The surface this binder covers is made mostly of loops, with a few helical residues alongside. It offers exposed backbone, a glutamate and a spread of nonpolar side chains. The target is a bacterial MIP18 family-like domain-containing protein, and the binder is a helical miniprotein of 91 residues. All structures and changes in binding described here come from computation, not experiment.

Target sequence: MSDANTPMEGTPLIQPSTTDHPLYDNVVEACRSVYDPEIPVNIQDLGLIYTIKINDENEVKVLMSLTAPGCPVAGEMPGWVADAIEPLAGVKTVDVELVWEPQWGMDMMSDEARLELGFM

Starting binder: SNSEEDLAMLMEEFKSMRRIKYFSDEALRLIREYARRLVDAESDEEANRIIFELAREFARRFGDKYYLSEDSFALMLRYRFMRFRERRRAR

Modelled complex:
């Protein structure tokens, strides 16, 4: 769903997530528990989670962005994501990193989120 | 009177943005101009057209100053427009 954009040259590529890992769905669901502080939509449905990588040692790496940089509260969101993932059974470590490329856009939102907000 | 009350309500919702305190008077006047049209929108299609027009113009004039893209601002506007509509319906 969030794969619509091609990364610009000279920026980190969006790498595919490890969707076949046994913990993947649990990590996605944990991300659904985290909400944007300005828009009461979970960050997974907003398309803010760009990549979830989980290795064979159950170390989780998350690359995410924000709808807009702004107040200091927005900068706390990676910690909220890590706090949601860390207690999951089987997870060894969590590293959540903010990235700014590709820039977030509405085409990254799930169809459900767009429908809920009336964008059709 | 209904139109002015609706405008005040919509502007209250727009002013709930966390970054509103940084917006200049010029930026707020632009938002208010479009809000006048929004309170009279009769469909989601019309409202979205107006919202995206505002977001585009705002980003063009102020996007560098406030670090706001057209899409980011349109999202913030749309959510608050939905809250306005819910409040108006409940009245």
């Amino acid at each position: 769903m969030s794969d619509a954009n091609t990364p610009m040259e000279g920026t980190p590529l969006i790498q595919p997530s490890t969707t076949d890992h046994p913990l993947y769905d649990n990590v996605v669901e944990a991300c659904r528990s985290v909400y944007d502080p300005e828009i009461p939509v979970n960050i997974q449905d907003l398309g803010l989670i760009y990549t979830i990588k989980i290795n064979d040692e159950n170390e989780v790496k998350v690359l995410m962005s924000l709808t807009a940089p702004g107040c200091p509260v927005a900068g706390e969101m990676p910690g909220w994501v890590a706090d949601a993932i860390e207690p999951l059974a089987g997870v060894k470590t969590v590293d959540v990193e903010l990235v700014w490329e590709p820039q977030w856009g509405m085409d990254m939102m799930s169809d459900e989120a767009r429908l809920e907000l009336g964008f059709m | 009177s209904n139109s002015e009350e609706d405008l005040a309500m919509l502007m209250e919702e727009f002013k709930s943005m966390r970054r509103i305190k940084y917006f200049s008077d010029e930026a707020l006047r632009l938002i208010r101009e479009y809000a006048r049209r929004l309170v009279d929108a009769e469909s989601d299609e019309e409202a979205n057209r107006i919202i995206f027009e505002l977001a585009r113009e705002f980003a063009r004039r102020f996007g560098d100053k406030y670090y706001l893209s057209e899409d980011s601002f349109a999202l913030m506007l749309r959510y608050r427009f939905m809250r306005f509509r819910e409040r108006r319906r409940a009245r």

The binder meets the target mainly through its fifth helix, with help from its second and fourth. Each candidate is built on the working design, the best so far, and compared with it. Substitutions always refer to the binder.

The first candidate, Asp71→Glu + Tyr79→Arg + Arg80→Gln, is predicted to impair binding severely. All three sites lie in the fifth helix. Originally, Asp71 hydrogen-bonds to the backbone of target Met106, Tyr79 rests on target Ile39, Pro40 and Leu117, and Arg80 forms a salt bridge with target Glu38. The altered binder cannot be placed reliably, so the loss cannot be traced to one change.

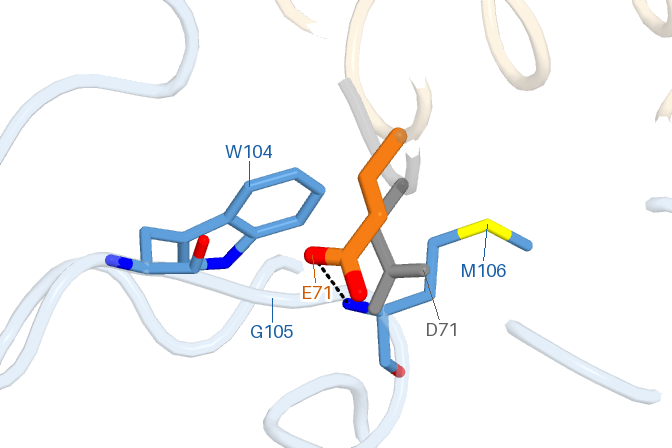
Asp71→Glu beside target Trp104, Gly105 and Met106, with the old side chain gray, the new one orange and target residues blue. Each close-up shows one of several predicted models, with close polar atoms joined by dashes; the discussion ignores those that don't recur across predictions.

Met76→Phe is predicted to leave binding about the same. In the fifth helix, the methionine touches target Glu38, while the ring also reaches target Ile39 and Thr67. The wider contact brings no evident benefit here, and the starting binder remains the working design.

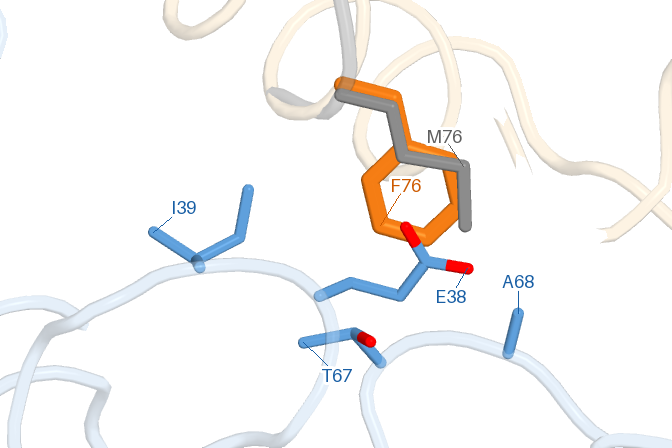
Met76→Phe with target Glu38, Ile39, Thr67 and Ala68.

With Phe52→Met + Ala74→Gln + Met76→Phe, predicted binding again hardly moves. Binder Phe76 spreads onto target Ile39 and Ala68, and Gln74 settles against target Met106. In the fourth helix, however, Met52 gives up the phenylalanine's hold on target Met106 and Phe119. Binder Asn48 and Arg78 also lose their hydrogen bonds to the target backbone. Gains and losses may cancel, and nothing is kept.

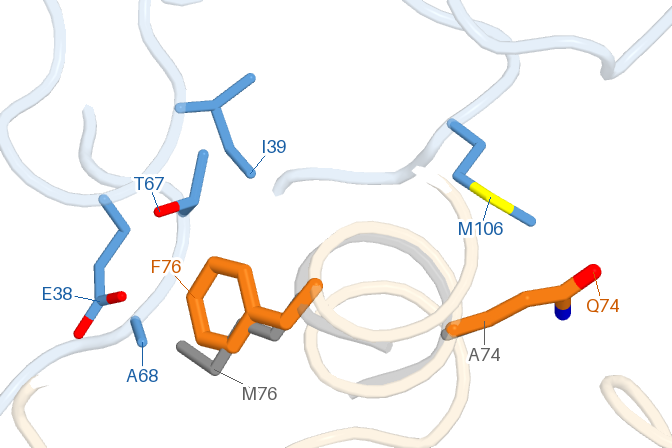
Met76→Phe and Ala74→Gln among target Glu38, Ile39, Thr67, Ala68 and Met106.

Asp71→Asn alone is predicted to impair binding drastically. The aspartate sits against target Gly105 and Met106 and bonds to the latter's backbone, whereas asparagine yields no trustworthy model of the complex. Since the two are nearly the same size, charge probably matters: a carboxylate is a strong acceptor for an exposed backbone NH.

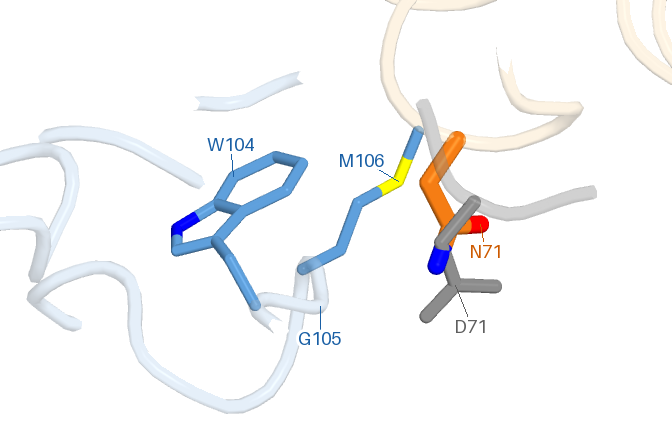
Asp71→Asn next to target Trp104, Gly105 and Met106.

Arg18→His + Arg19→Pro + Leu75→Val is predicted to improve binding. In the second helix, His18 keeps the arginine's backbone hydrogen bond to target Glu38, adds one through its side chain, and extends its packing to target Pro37 and Val73. Pro19 gives up a hydrogen bond to the backbone of target Pro69. In the fifth helix, Val75 retains target Ile39 and Trp104 while trading Thr67 and Met109 for Met106 and Phe119. Binder Arg80 also gains a bond to the backbone of target Glu38. Shorter side chains may let the surfaces fit more closely, though the credit cannot be divided. All three enter the working design.

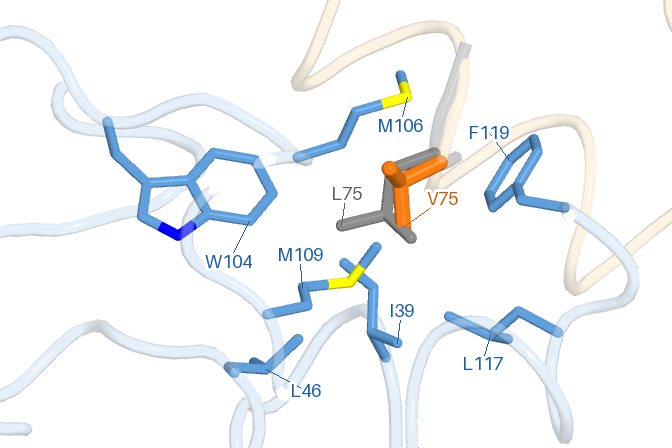
Leu75→Val among target Ile39, Trp104, Met106, Met109 and Phe119.

On this new background, Met76→Phe is predicted to impair binding sharply. The ring keeps the methionine's contacts with target Glu38 and Ile39 and adds Thr67 and Ala68. Meanwhile, target Glu38 loses its hydrogen bond to the side chain of binder His18 and its backbone bond to binder Arg80. In this setting, the bulk seems to disturb polar contacts worth more than the added packing.

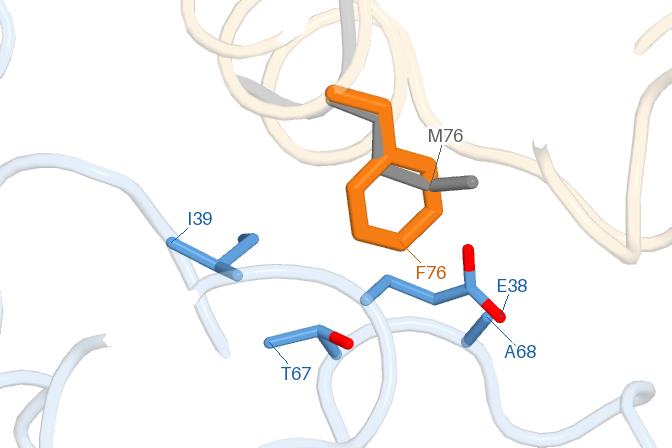
Met76→Phe facing target Glu38, Ile39, Thr67 and Ala68.

Predicted binding improves with Tyr79→Val. The tyrosine lies on target Pro40 and Leu117, while valine lies on Pro40 and Ile39. Binder Ser72 now packs against target Thr67, and binder Arg80 against target Glu38. A compact nonpolar side chain plausibly lets the fifth helix sit more snugly on these loops. Val79 joins the working design.

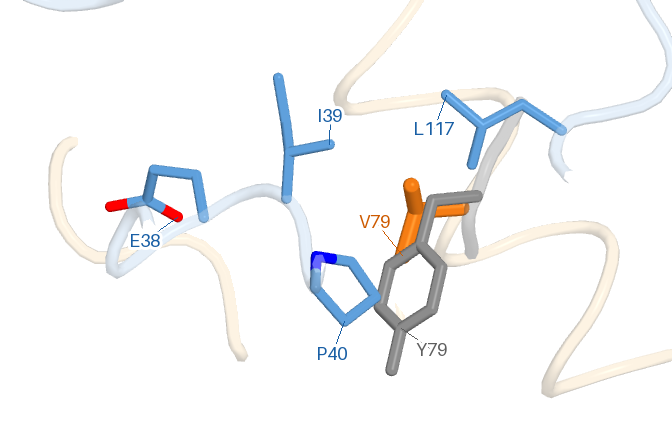
Tyr79→Val near target Glu38, Ile39, Pro40 and Leu117.

The candidate Pro19→Leu + Leu68→Ile + Asp71→Thr is predicted to impair binding. Binder Leu19 engages more than the proline does, packing on target Gly70 and Cys71 and forming a backbone hydrogen bond to Glu38. But binder Ile68, in a loop, loses touch with target Ala68, and Thr71 meets target Met106 without the aspartate's hydrogen bond. The side-chain bond from binder His18 to target Glu38 also disappears. These losses may outweigh the gains.

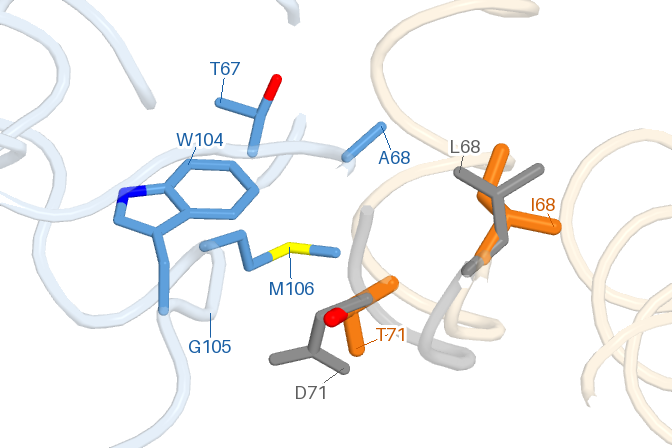
Asp71→Thr and Leu68→Ile with target Thr67, Ala68, Trp104, Gly105 and Met106.

Tyr67→Lys makes no appreciable difference to predicted binding. Either side chain at this loop position lies against target Gly70, suggesting that the contact does not need a ring. The working design keeps its tyrosine.

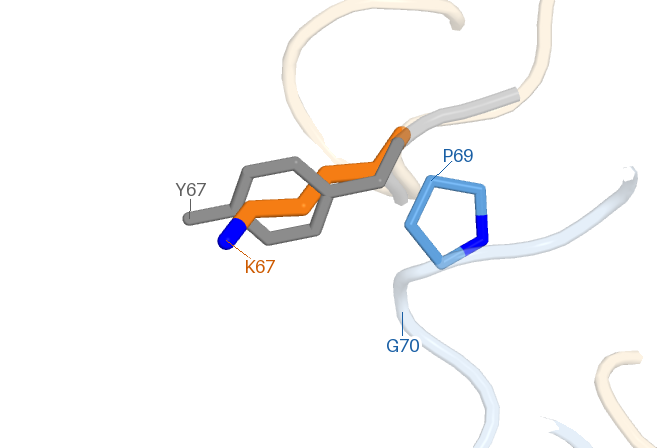
Tyr67→Lys beside target Pro69 and Gly70.

For Pro19→Met + Val75→Phe + Arg78→Phe, the change is predicted to impair binding greatly. Binder Met19 makes the same contacts as leucine did, and Phe75 reaches target Trp104, Met109 and Leu117 while leaving Met106. Binder Phe78 still touches target Phe119, but its ring cannot replace the arginine's hydrogen bond to the backbone of target Leu117. Binder Asn48 loses its bond to target Gly118, and His18 its side-chain bond to target Glu38. Added hydrophobic bulk appears to be poor compensation.

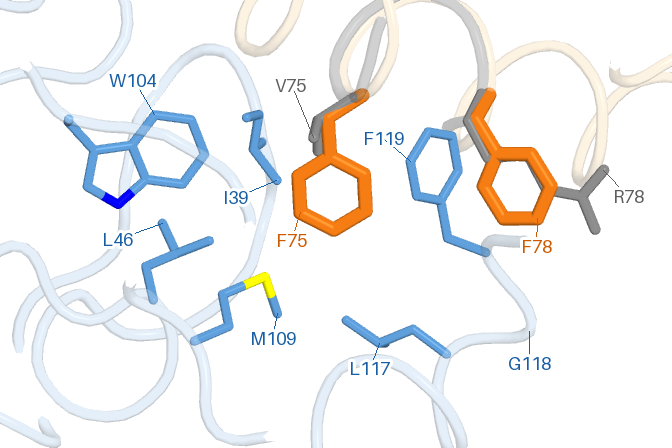
Val75→Phe and Arg78→Phe among target Ile39, Trp104, Met109, Leu117, Gly118 and Phe119.

Ala8→Leu + His18→Arg + Val75→Leu is predicted to impair binding. Position 8, in the binder's first helix, makes no lasting target contact with either residue. Arg18 only grazes the region where histidine packs and hydrogen-bonds to target Glu38, and Leu75 exchanges target Met106 for Trp104. The loosened grip at position 18 is a possible cause, but it is not tested separately.

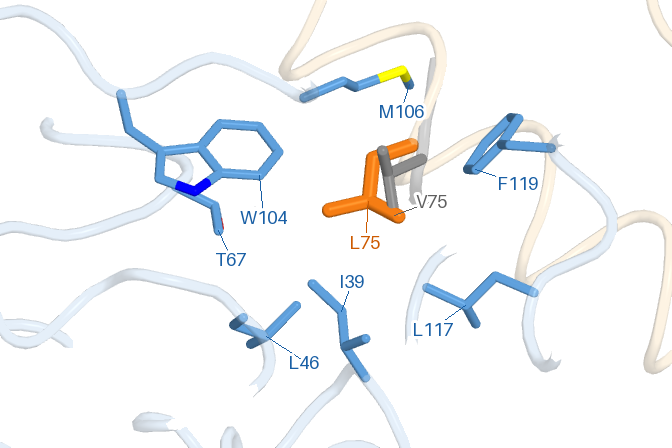
Val75→Leu surrounded by target Ile39, Thr67, Trp104, Met106, Leu117 and Phe119.

Predicted binding is also impaired by His18→Arg + Val75→Leu + Met82→Val. This time binder Arg18 is well engaged, with a salt bridge to target Glu38 and a hydrogen bond to the backbone of Pro37, so poor contact there cannot explain both results. Leu75 again leaves target Met106, and binder Ser72 again stops packing on target Thr67. Further along the fifth helix, Val82 loses the methionine's contact with target Leu117, presumably because it is too short.

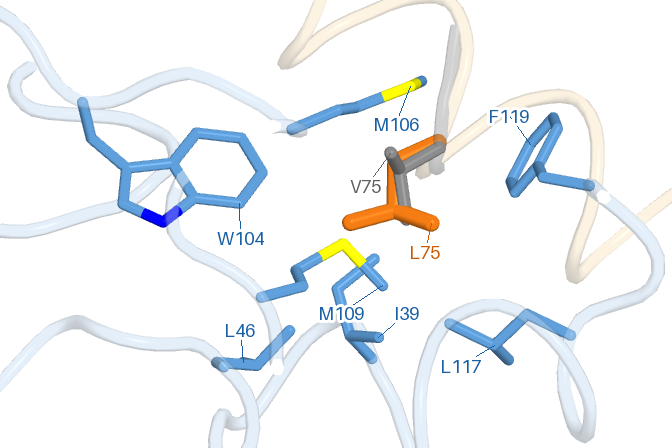
Val75→Leu with target Ile39, Trp104, Met106, Met109, Leu117 and Phe119.

Tyr22→Gln + Ser69→Val + Asp71→Trp is predicted to impair binding severely. In the working design, Tyr22 of the second helix rests on target Pro72, and the loop residue Ser69 brushes target Gln103 and Trp104. No dependable arrangement emerges for the candidate. Losing the aspartate's backbone bond could be enough, given the result with asparagine, although the other changes may contribute.

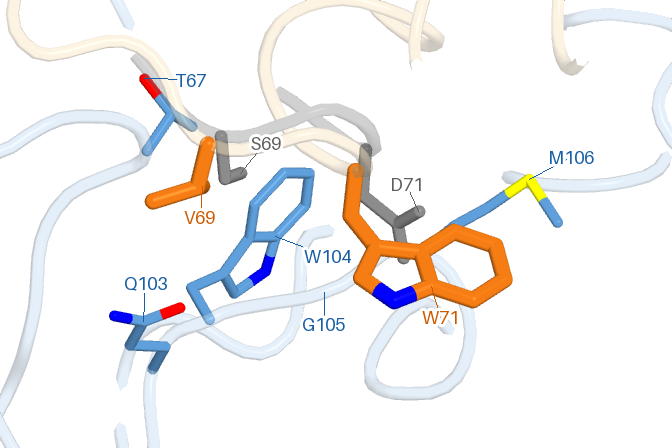
Asp71→Trp and Ser69→Val near target Thr67, Gln103, Trp104, Gly105 and Met106.

Combining Ser69→Arg + Ser72→Asn + Val79→Ile is predicted to impair binding heavily. Beforehand, binder Ser72 hydrogen-bonds to the backbone of target Thr67, and Val79 fits against target Ile39 and Pro40. Every replacement is larger, so crowding is conceivable, but the modelled complex is too uncertain to show new contacts.

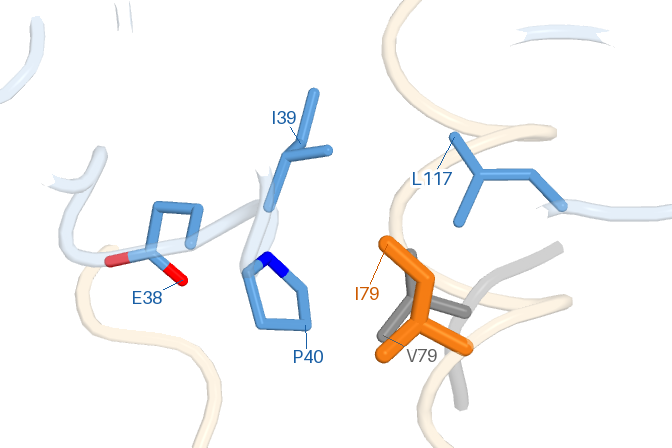
Val79→Ile beside target Glu38, Ile39, Pro40 and Leu117.

Asp40→Glu leaves predicted binding essentially unchanged. Neither residue at this site in the third helix makes a steady contact with the target, and the charge is conserved. The substitution is not kept.

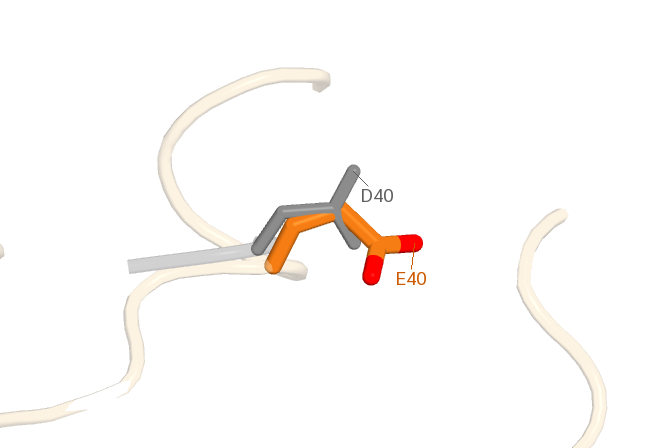
Asp40→Glu, with no target residue close enough to be drawn.

Met76→Lys is predicted to impair binding. Lysine forms a salt bridge with target Glu38 but abandons the methionine's contact with target Ile39. Binder His18 loses its side-chain bond to Glu38 and its contact with target Val73, and binder Tyr22 leaves target Pro72. The new charge may compete for a glutamate that already has partners.

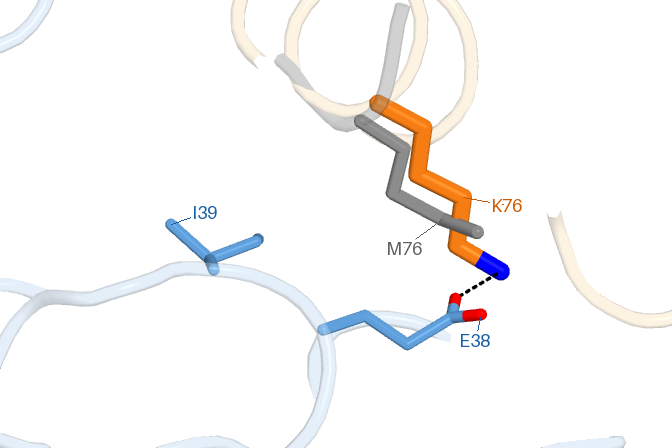
Met76→Lys next to target Glu38 and Ile39.

The set Ser69→Trp + Asp71→Asn + Val75→Ile is predicted to impair binding markedly. Binder Trp69 spreads over target Thr67, Pro69, Trp100 and Gln103, far beyond the serine's reach, and Ile75 adds target Trp104 to the valine's contacts. Asn71, though, touches target Met106 without bonding to its backbone. This fits the idea that extra packing cannot stand in for the aspartate.

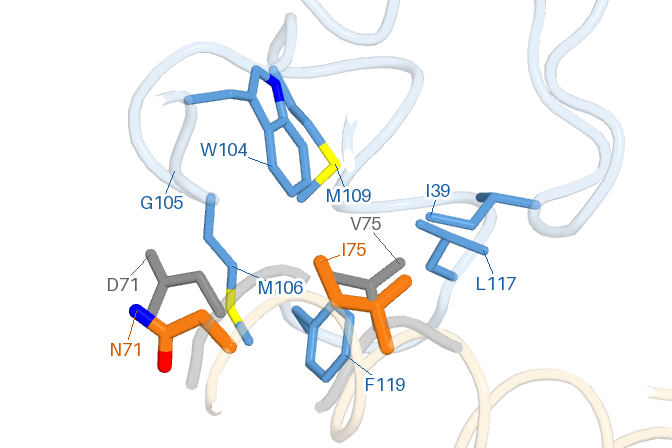
Val75→Ile and Asp71→Asn among target Ile39, Trp104, Gly105, Met106 and Phe119.

Leu28→Ile + Met76→Phe + Phe81→Tyr is predicted to improve binding. Binder positions 28, in the third helix, and 81, in the fifth, have no steady target contact before or after. Phe76 again adds target Thr67 and Ala68 to the methionine's contacts, but now binder His18 and Arg80 keep their hydrogen bonds to target Glu38. The smaller Val79 nearby may make room for the ring, or the two accompanying substitutions may adjust the binder's own packing. The contacts do not settle which. All three are carried forward.

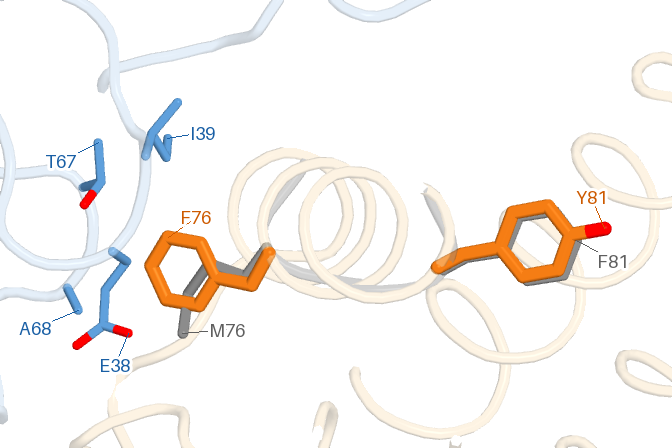
Met76→Phe and Phe81→Tyr, with target Glu38, Ile39, Thr67 and Ala68.

This working design is the best overall, with a confidently modelled interface and much better predicted binding than the start. It carries Arg18→His + Arg19→Pro + Leu28→Ile + Leu75→Val + Met76→Phe + Tyr79→Val + Phe81→Tyr.

Final binder: SNSEEDLAMLMEEFKSMHPIKYFSDEAIRLIREYARRLVDAESDEEANRIIFELAREFARRFGDKYYLSEDSFAVFLRVRYMRFRERRRAR

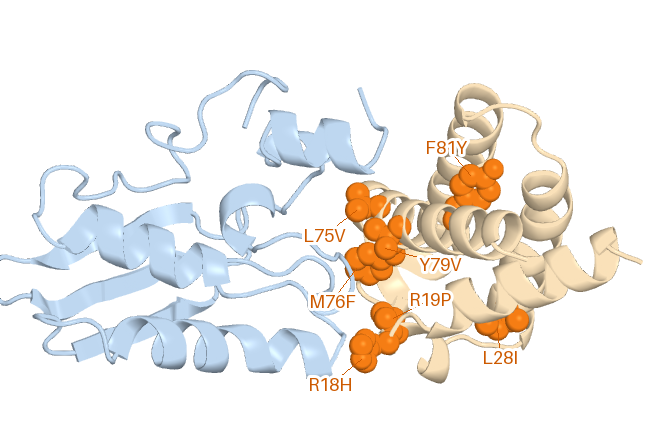
The whole final complex, with the target pale blue, the binder pale orange and the side chains that differ from the start as orange spheres.

Against this target, the predictions favor a closely fitting nonpolar center bordered by hydrogen bonds. Binder position 71 calls for aspartate, bonded to the backbone of target Met106; every candidate that replaces it fares worse. Target Glu38 is best served by binder His18 and Arg80. Binder Ser72, Arg78 and Asn48 hold the backbone of target Thr67, Leu117 and Gly118, respectively, though none is tested alone.

In the center, the predictions favor compact valines at binder positions 75 and 79, around target Ile39. Binder Phe52 covers target Met106 and Phe119, and binder Met82 reaches target Leu117. Position 76 suits a nonpolar side chain, with phenylalanine appearing in an improved design only when the bonds to target Glu38 survive. They weigh against a positive charge at 76, larger residues at 75, and any added bulk that costs the surrounding hydrogen bonds.